The target is a UspA domain-containing protein from Sulfobacillus thermosulfidooxidans, and the binder is a 92-residue minibinder.

Target sequence: MERLVVAVNGSNASIQAVETACQIVEREGDVICVDVEDIAEFYRDYALNAYGGALVLEPDNYHREWEQEAEQIHERIQKIAQKHHRTLRWIVVPLEPGEGSVAEAINELALKEKADGIVVGRHRGTAFMEGLLGSVPRWLVTHSVLPVIVVPPPSNSSR
Starting binder sequence: EKSLLDLFLDKVEGLLHKHLKKYFSGVDFEKIRKALKKVAEKMSEKIEKKGGKFDKEDRKELKKLIKKESPDLTDKQTTFLTNFLVVAFEMQ

Co-folded model of the target and the binder:
């Protein structure tokens, strides 16, 4: 595979997905990491809690905290790319309410970038839930026309 | 009894008064509430037929309606209100 899109969100599973992509992509291939800011989650939390008055975070502050966390993730994945002697692109996709799901945004970017496949981490589950992929991998496996590679979390991960 | 949208708009107004004063400085909140109710009423039938789900074109229409009813708002303020209304419809 010459170009892989990797979904990242800071979980250990998503970091392992970056490791896997760097290992399996062709020697001169591209790894594109996509980090989706799901802005609807902020507004749902604000609205559902009715505690919007109790929450100190304004939209700009929420975005700034998200950016700080995303930058830490970016630094981690850059070290992984360096370890594997890979060129890595990092793309942030802000996803506004009403613009579709996180999975759809990842798939749309992968198609736009002409990726050969999508790499995504899955949740660590209990024995009953070990067959559950989470909403993003499940949607991608079901709906994407691209090959989807689902990567388990590392052993002893809390995530 | 108030609808879930009316209750949500009550909360939006409270948030704007209490915690987002700087973000909405110089804005008449009664005028905003009236504008949001009018916009929500215009969108309600279409979005309810779709099970409360917005697509990209519905979001664009909603944002245009908010700008039409409240032209004095900044783009940030308009985006904030658009996002709240989209979530309000989807939560119903």
């Amino acid at each position: 595979m010459e170009r892989l899109v990797v979904a990242v969100n800071g979980s250990n599973a998503s970091i392992q997905a970056v490791e896997t992509a760097c290992q399996i992509v062709e020697r001169e291939g591209d790894v594109i990491c996509v980090d989706v800011e799901d802005i609807a989650e902020f507004y749902r939390d604000y609205a559902l809690n009715a505690y919007g008055g109790a929450l100190v975070l304004e939209p700009d502050n929420y975005h700034r905290e998200w950016e700080q966390e995303a930058e830490q993730i970016h630094e981690r994945i850059q070290k992984i790319a360096q370890k594997h002697h890979r060129t890595l692109r990092w793309i942030v996709v802000p996803l506004e309410p009403g613009e579709g799901s996180v999975a759809e945004a990842i798939n749309e970017l992968a198609l736009k970038e002409k990726a050969d496949g999508i790499v995504v981490g899955r949740h660590r589950g209990t024995a009953f839930m070990e067959g559950l992929l989470g909403s993003v991998p499940r949607w991608l496996v079901t709906h994407s026309v691209l090959p989807v590679i689902v990567v388990p979390p590392p052993s002893n991960s809390s995530r | 009894e108030k609808s879930l949208l009316d209750l949500f708009l009550d909360k939006v107004e409270g948030l704007l008064h209490k915690h987002l004063k700087k973000y909405f400085s110089g804005v008449d909140f009664e005028k905003i509430r009236k504008a949001l109710k009018k916009v929500a009423e215009k969108m309600s039938e279409k979005i309810e037929k779709k099970g409360g789900k917005f697509d990209k074109e519905d979001r664009k229409e909603l944002k245009k309606l908010i700008k039409k009813e409240s032209p004095d708002l900044t783009d940030k303020q308009t985006t904030f209100l658009t996002n709240f209304l989209v979530v309000a419809f989807e939560m119903q």

Everything said here about structure or binding was computed, and none of it was measured.

## Candidate 1: F54Y, D55T, K56L, K76R

On the matter of F54Y, D55T, K56L and K76R together, binding is predicted to suffer badly. In the parent, which here is the starting design, binder loop residues F54 and D55 only graze target G98. K56, in helix 3, does more: its backbone hydrogen-bonds with the backbone of G98, and its side chain lies on E99 and forms a salt bridge with E108. K76, in helix 4, pairs with D60. The variant's complex isn't predicted reliably, so its new contacts can't be read. One plausible factor is K56L, since leucine can't offer a positive charge to E108, but four mutations came together. The parent stays as it was.

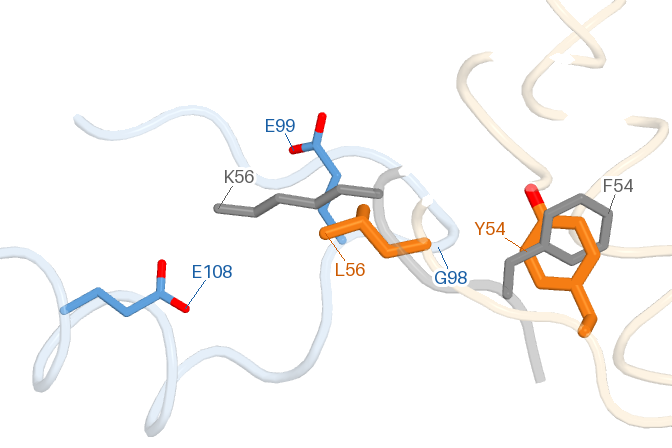
Close-up of K56L and F54Y, with the old side chains in gray, the new ones in orange and target residues G98, E99 and E108 in blue. These views use one predicted model apiece and draw its polar contacts as dashes; the text counts only contacts that most of the models share.

## Candidate 2: F8Y, L20V

Predicted binding by the F8Y, L20V variant resembles that of the parent. F8 is in binder helix 1 and has no steady contact with the target, either as phenylalanine or as tyrosine. L20, in the loop after that helix, lightly touches target Y46, E58 and P59; V20 settles against Y46 instead. Elsewhere, K56 loses its salt bridge with E108. Swapping one greasy side chain for another at 20 probably changes little in kind, which would fit the flat result. Neither mutation is carried forward.

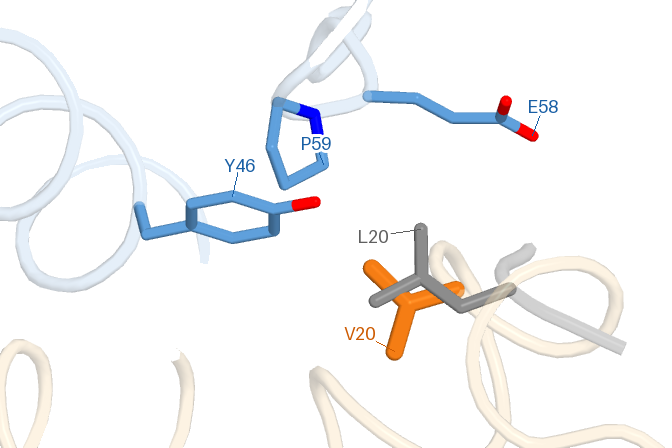
Close-up of L20V, with target residues Y46, E58 and P59 drawn.

## Candidate 3: K11A, L15Q

By the model's reckoning, the K11A, L15Q variant is a stronger binder than the parent. Both positions are in binder helix 1. K11 has no steady target contact, while A11 rests against target A50. L15 starts out against Y46, and Q15 loses that contact without gaining a steady one. Nearby, L7 now meets Y51. There are costs as well: K56 loses its backbone bond with G98, and R59 no longer lies against E99. A small, uncharged alanine probably suits the surface at A50 better than a lysine does, though the pair can't be separated. Both mutations join the parent.

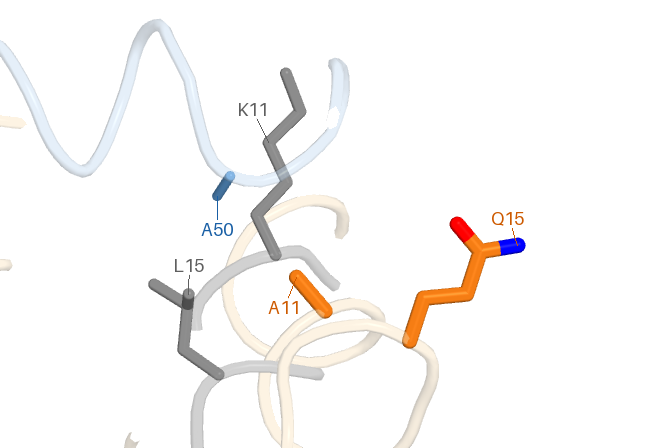
Close-up of L15Q and K11A, with the old binder laid onto the new pose and target residue A50 drawn.

## Candidate 4: L4I, F8M, K56E, V87L

The binder is changed by L4I, F8M, K56E and V87L, and what follows for predicted binding is severe impairment. In the parent, L4 (helix 1) has no steady contact, F8 (helix 1) sits against target Y46, K56 (helix 3) lies along E99, and V87 (helix 4) nestles among A40, Y43, R44 and P97. No trustworthy complex comes back for the variant, so there are no new contacts to compare. K56E puts a negative charge beside the target's acidic E99, which likely repels, but the blame can't be pinned on one mutation out of four. The parent is unchanged.

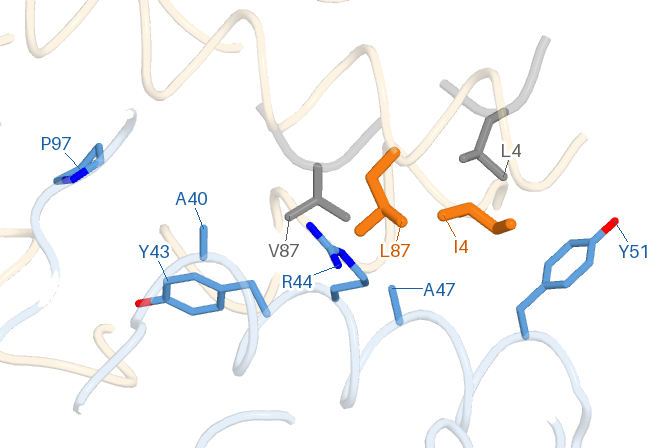
Close-up of V87L and L4I, with target residues A40, Y43, R44, A47, Y51 and P97 drawn.

## Candidate 5: L20P, N83Q

In simulations of the complex with the target, the L20P, N83Q variant is predicted to bind far less favorably than the parent. L20, in the loop after helix 1, rests on target Y46. N83, in helix 4, touches Y43 and P97 and hydrogen-bonds to E96. With both mutations in place, the model can't settle on a binding arrangement. Glutamine keeps asparagine's amide but is longer, so the fit at 83 may be tight; proline's rigidity at 20 is an equally good suspect. Neither mutation is kept.

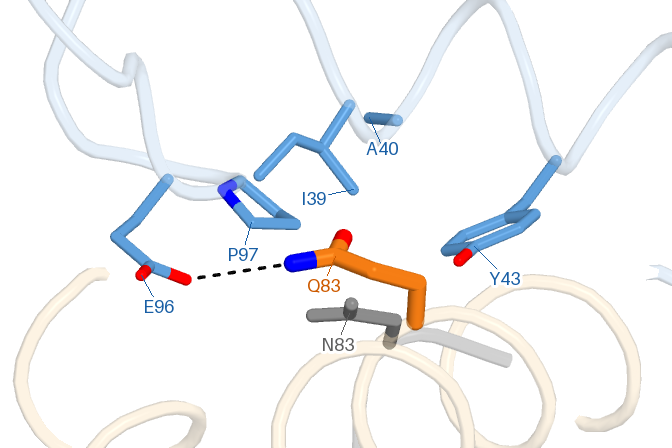
Close-up of N83Q, with target residues I39, A40, Y43, E96 and P97 drawn.

## Candidate 6: H19Y, K56E, R59K, K76H

Judged against the parent, the H19Y, K56E, R59K, K76H variant's predicted hold on the target is much looser. H19, at the end of helix 1, makes slight contact with target V56 and E58. In helix 3, K56 lies along E99, while R59 forms a salt bridge with E96 and hydrogen-bonds to the backbone of P97. K76, in helix 4, pairs with D60. The variant's placement is too uncertain to show what replaces any of this. K56E again sets a negative charge against an acidic patch, a likely handicap, though three other mutations share the result. The parent stands.

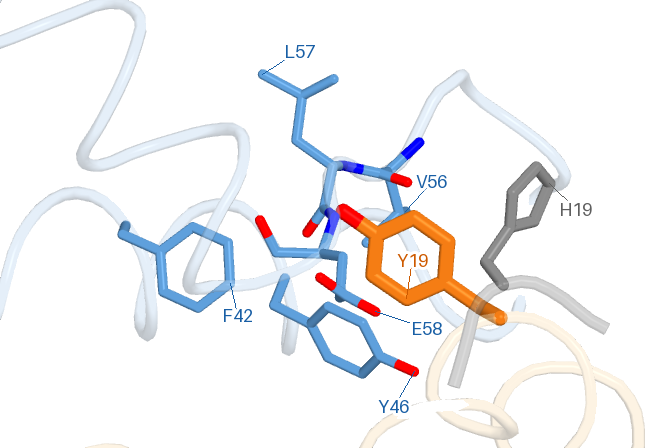
Close-up of H19Y, with the variant laid onto the earlier design's pose and target residues F42, Y46, V56, L57 and E58 drawn.

## Candidate 7: F54T, K56R, V86I

On the matter of F54T, K56R and V86I, binding is predicted to improve. T54, in the loop before helix 3, grazes target G98 just as F54 did. K56 only lies along E99, whereas R56 also forms a salt bridge with E108, hydrogen-bonds to the backbone of E99, and regains the backbone-to-backbone bond with G98. In helix 4, V86 touches P97, and the larger I86 reaches G98 too. Away from the mutations, E90 gains a salt bridge with R44, while M91 loses its contact there. Arginine's positive charge and several polar groups probably suit this acidic stretch, but the three changes weren't separated. All three carry forward.

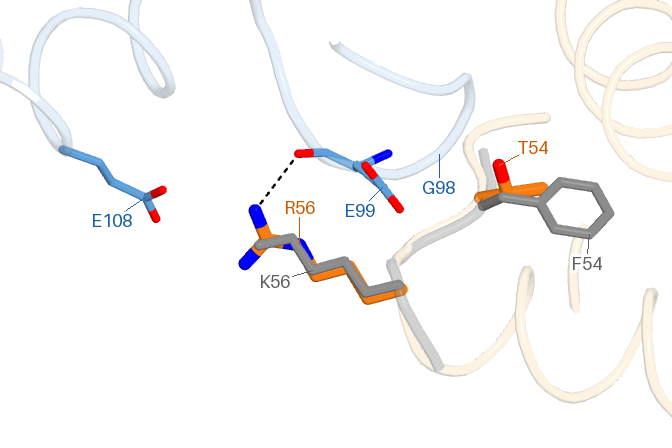
Close-up of K56R and F54T, with target residues G98, E99 and E108 drawn.

## Candidate 8: R56Q, R59N, F80M

Predicted binding by the R56Q, R59N, F80M variant trails that of the parent by a wide margin. In helix 3, R56 has the set of contacts just described, and R59 forms salt bridges with target E96 and E99 plus a hydrogen bond to the backbone of P97. F80, in helix 4, lies against F42, Y43 and P59. The model has no dependable arrangement for the variant. Two positive charges facing glutamates are gone at once, which plausibly hurts, though F80M may contribute. None of the three is adopted.

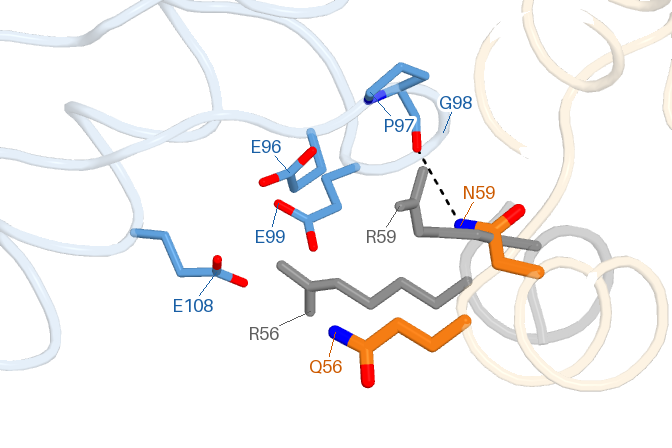
Close-up of R59N and R56Q, with target residues E96, P97, G98, E99 and E108 drawn.

## Candidate 9: L7Q, V12I, L20N, F84V

By the model's reckoning, the L7Q, V12I, L20N, F84V variant is a stronger binder than the parent. In helix 1, Q7 merely brushes target Y51, where L7 had nothing steady, and I12 keeps V12's contact with Y46. In the following loop, L20 rests on Y46 and E58; N20 stays on Y46 and adds hydrogen bonds to Y46 and to the backbone of L57. In helix 4, V84 sits more firmly on Y43 than F84 did. Q15 now hydrogen-bonds to N49 and to the backbone of Y46, and A11 meets Y51. V87 loses A40, and M91 loses L48. A polar side chain at 20 probably helps by bonding where leucine can't, but four mutations share the gain. All four carry forward.

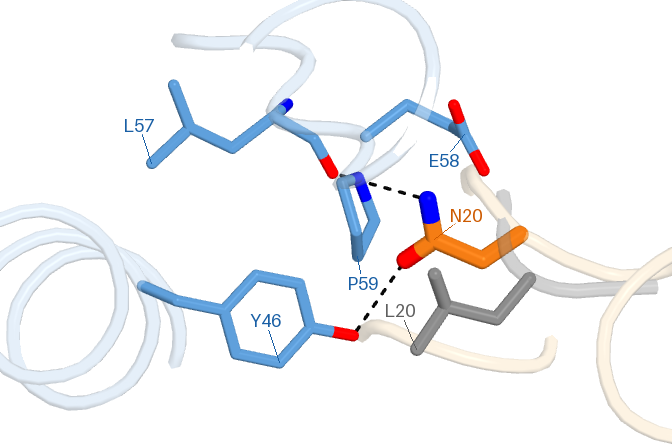
Close-up of L20N, with target residues Y46, L57, E58 and P59 drawn.

## Candidate 10: I12V, Y23W, F80Y, N83E

The binder is changed by I12V, Y23W, F80Y and N83E, and what follows for predicted binding is severe impairment. I12 (helix 1) sits on target Y46, and Y23 (the loop after it) on E58 and P59. In helix 4, F80 lies among Y43, Y46 and P59, while N83 touches Y43 and P97 and hydrogen-bonds to E96. The variant's pose can't be relied on. N83E places a negative charge by the target's E96, a likely source of repulsion, though not an isolated one. The parent is retained.

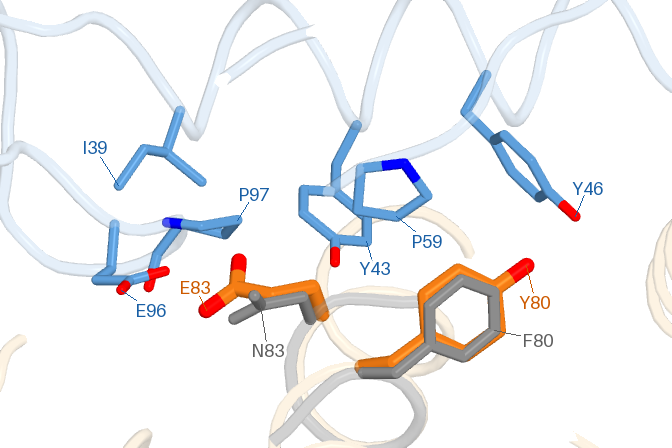
Close-up of N83E and F80Y, with the variant laid onto the earlier design's pose and target residues I39, Y43, Y46, P59, E96 and P97 drawn.

## Candidate 11: Q15I, T54F, N83S

In simulations of the complex with the target, the Q15I, T54F, N83S variant is predicted to bind far less favorably than the parent. Q15, in helix 1, hydrogen-bonds to target N49 and to the backbone of Y46 and A50. I15 gives up all of those bonds and rests on Y46 and L55. F54, in the loop, grazes G98 as T54 did, and S83, in helix 4, keeps N83's contacts with Y43, P97 and E96. N20 also loses Y46, and E90 loses its salt bridge with R44, while M91 gains L48. Isoleucine can't make glutamine's hydrogen bonds, which is the likeliest reason in view. The parent holds.

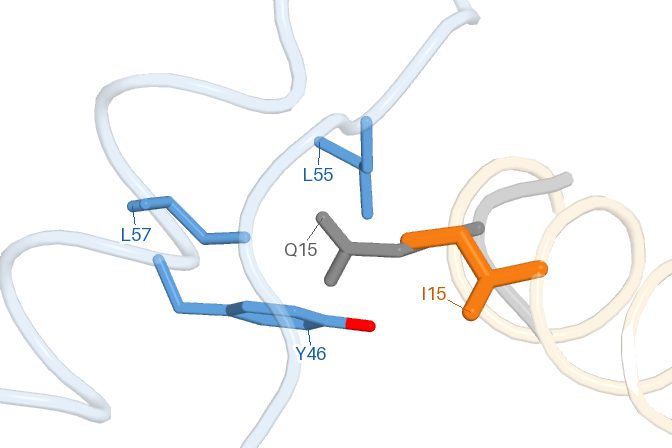
Close-up of Q15I, with the old binder laid onto the new pose and target residues Y46, L55 and L57 drawn.

## Candidate 12: D10S, Y23L

Judged against the parent, the D10S, Y23L variant's predicted hold on the target is much looser. Position 10, in helix 1, has no steady target contact before or after. Y23, in the loop, covers target E58 and P59, and L23 keeps neither. Q15 also loses N49, and F8 loses Y51, while N83 gains a hydrogen bond to Y43 and M91 reaches R44. Losing tyrosine's aromatic ring beside P59 probably matters, although D10S can't be ruled out. Neither mutation is kept.

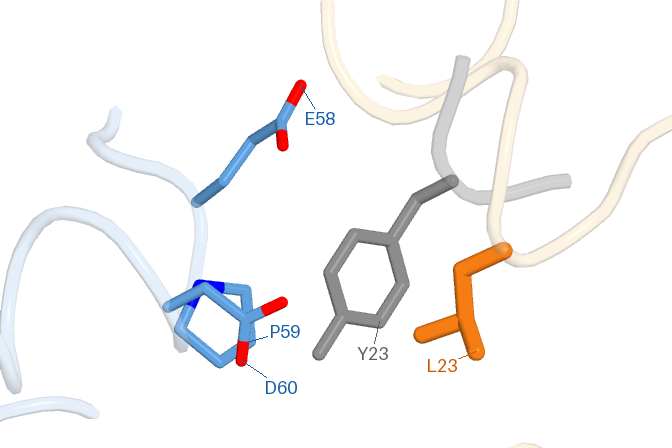
Close-up of Y23L, with target residues E58, P59 and D60 drawn.

## Candidate 13: Q15R, T54V, R59M, N83L

On the matter of Q15R, T54V, R59M and N83L, binding is predicted to suffer badly. The parent's Q15 (helix 1) bonds with target N49 and the backbone of Y46 and A50. T54 (loop) grazes G98, R59 (helix 3) pairs with E96 and bonds to the backbone of P97, and N83 (helix 4) bonds to E96. The variant's complex is too unsure to interpret. R59M and N83L both remove polar partners for E96, a plausible weakness, but Q15R could matter as much. The parent remains.

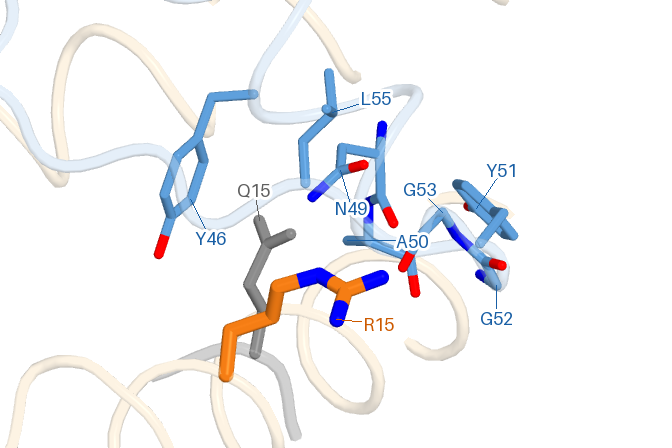
Close-up of Q15R, with the variant laid onto the earlier design's pose and target residues Y46, N49, A50, Y51, G52, G53 and L55 drawn.

## Candidate 14: F8M, L62V, M91L

Predicted binding by the F8M, L62V, M91L variant resembles that of the parent. In helix 1, F8 meets target A47 and Y51, and M8 keeps only A47. Position 62, in helix 3, has no steady contact either way. At the end of helix 4, M91 lightly touches A47, L48 and Y51, while L91 rests on R44 and L48. A11 loses A50 and Y51, and Q15 loses its bond to the backbone of Y46, but Y23 gains one to the backbone of D60 and F80 reaches L57. Those gains and losses may roughly cancel. Nothing is carried forward.

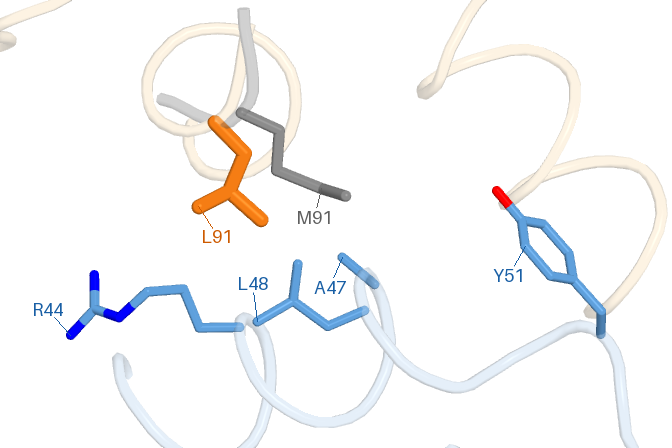
Close-up of M91L, with target residues R44, A47, L48 and Y51 drawn.

## Candidate 15: T54S, D55K, R59Y, V87A

By the model's reckoning, the T54S, D55K, R59Y, V87A variant is about as good a binder as the parent. Loop positions 54 and 55 lose their faint touch on target G98. In helix 3, R59 gives up its salt bridge with E96 and its bond to the backbone of P97, and Y59 rests on G98 instead. In helix 4, A87 keeps V87's contacts with Y43 and R44. R56 loses its backbone bond with G98 and N83 its bond to E96, while V84 gains Y46, E90 gains G98 and M91 gains R44. The contacts don't clearly explain why so many polar losses cost so little. The parent stays.

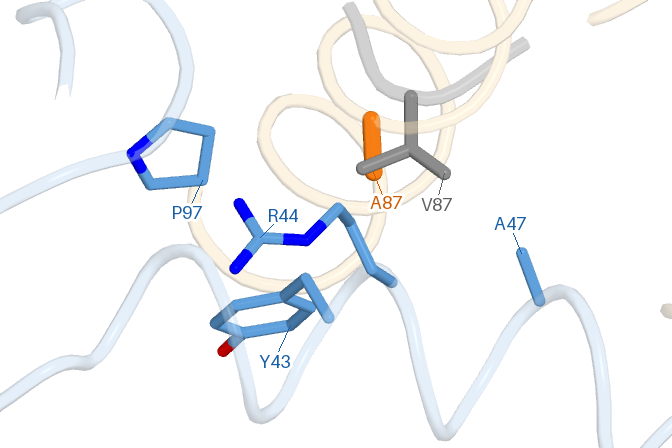
Close-up of V87A, with target residues Y43, R44, A47 and P97 drawn.

## Candidate 16: F8M, H17K, T74N

The binder is changed by F8M, H17K and T74N, and what follows for predicted binding is severe impairment. M8, in helix 1, keeps F8's contact with target A47 but loses Y51. Positions 17 (helix 1) and 74 (the loop before helix 4) have no steady contact before or after. A11 loses A50 and Y51, and Q15 loses its bond to the backbone of Y46, while M91 gains L48. Candidate 14 shows these same losses without a penalty, so the contacts don't account for the drop. The parent is final.

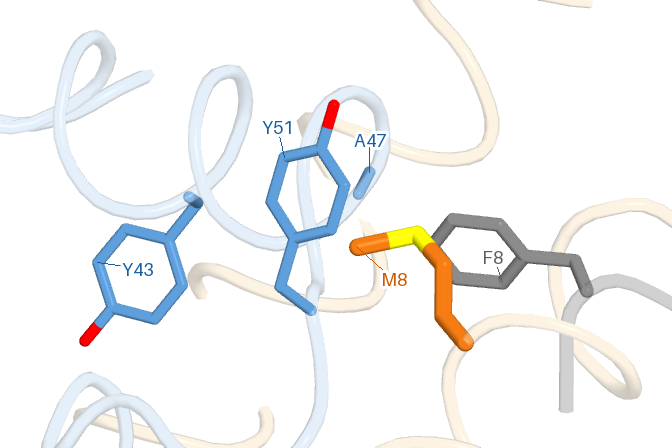
Close-up of F8M, with target residues Y43, A47 and Y51 drawn.

## What this target wants

The best design overall is the candidate 9 variant, which carries L7Q, K11A, V12I, L15Q, L20N, F54T, K56R, F84V and V86I. It is predicted to bind far better than the starting design.

Final binder sequence: EKSLLDQFLDAIEGQLHKHNKKYFSGVDFEKIRKALKKVAEKMSEKIEKKGGKTDREDRKELKKLIKKESPDLTDKQTTFLTNVLIVAFEMQ

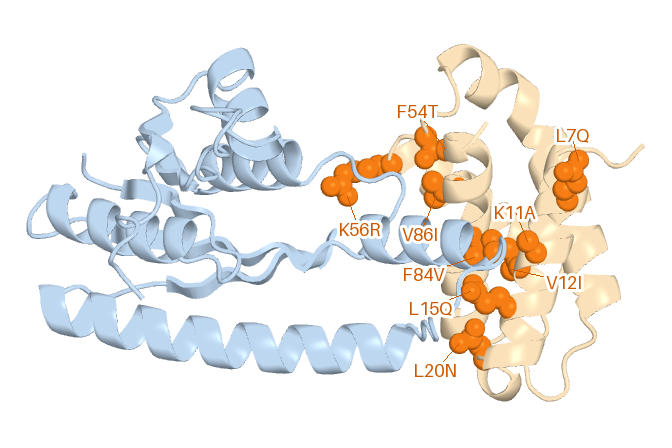
The whole final complex, with the target in pale blue, the binder in pale orange and the side chains that differ from the start shown as orange spheres.

The predictions favor a positive charge at binder position 56, ideally arginine, facing target E99 and E108; every candidate with leucine, glutamate or glutamine there falls far behind, always in company. R59 pairs with E96, but its role is less certain, because tyrosine is tolerated in one combination.

Along helix 1 and the loop after it, they favor a small residue at 11, glutamine at 15 and asparagine at 20, the last two bonding around Y46, N49 and L57. Tyrosine at 23 covers E58 and P59, and both replacements tried come with large losses. In helix 4, F80 and N83 look best left alone, as does K76 opposite D60, though no mutation at these three was tested by itself. Modest greasy side chains suit 84, 86 and 87, against Y43, R44, P97 and G98.

What to avoid is negative charge near E96 and E99, and greasy replacements where Q15 makes its hydrogen bonds. Position 8 remains open: methionine appears in both neutral and poor candidates.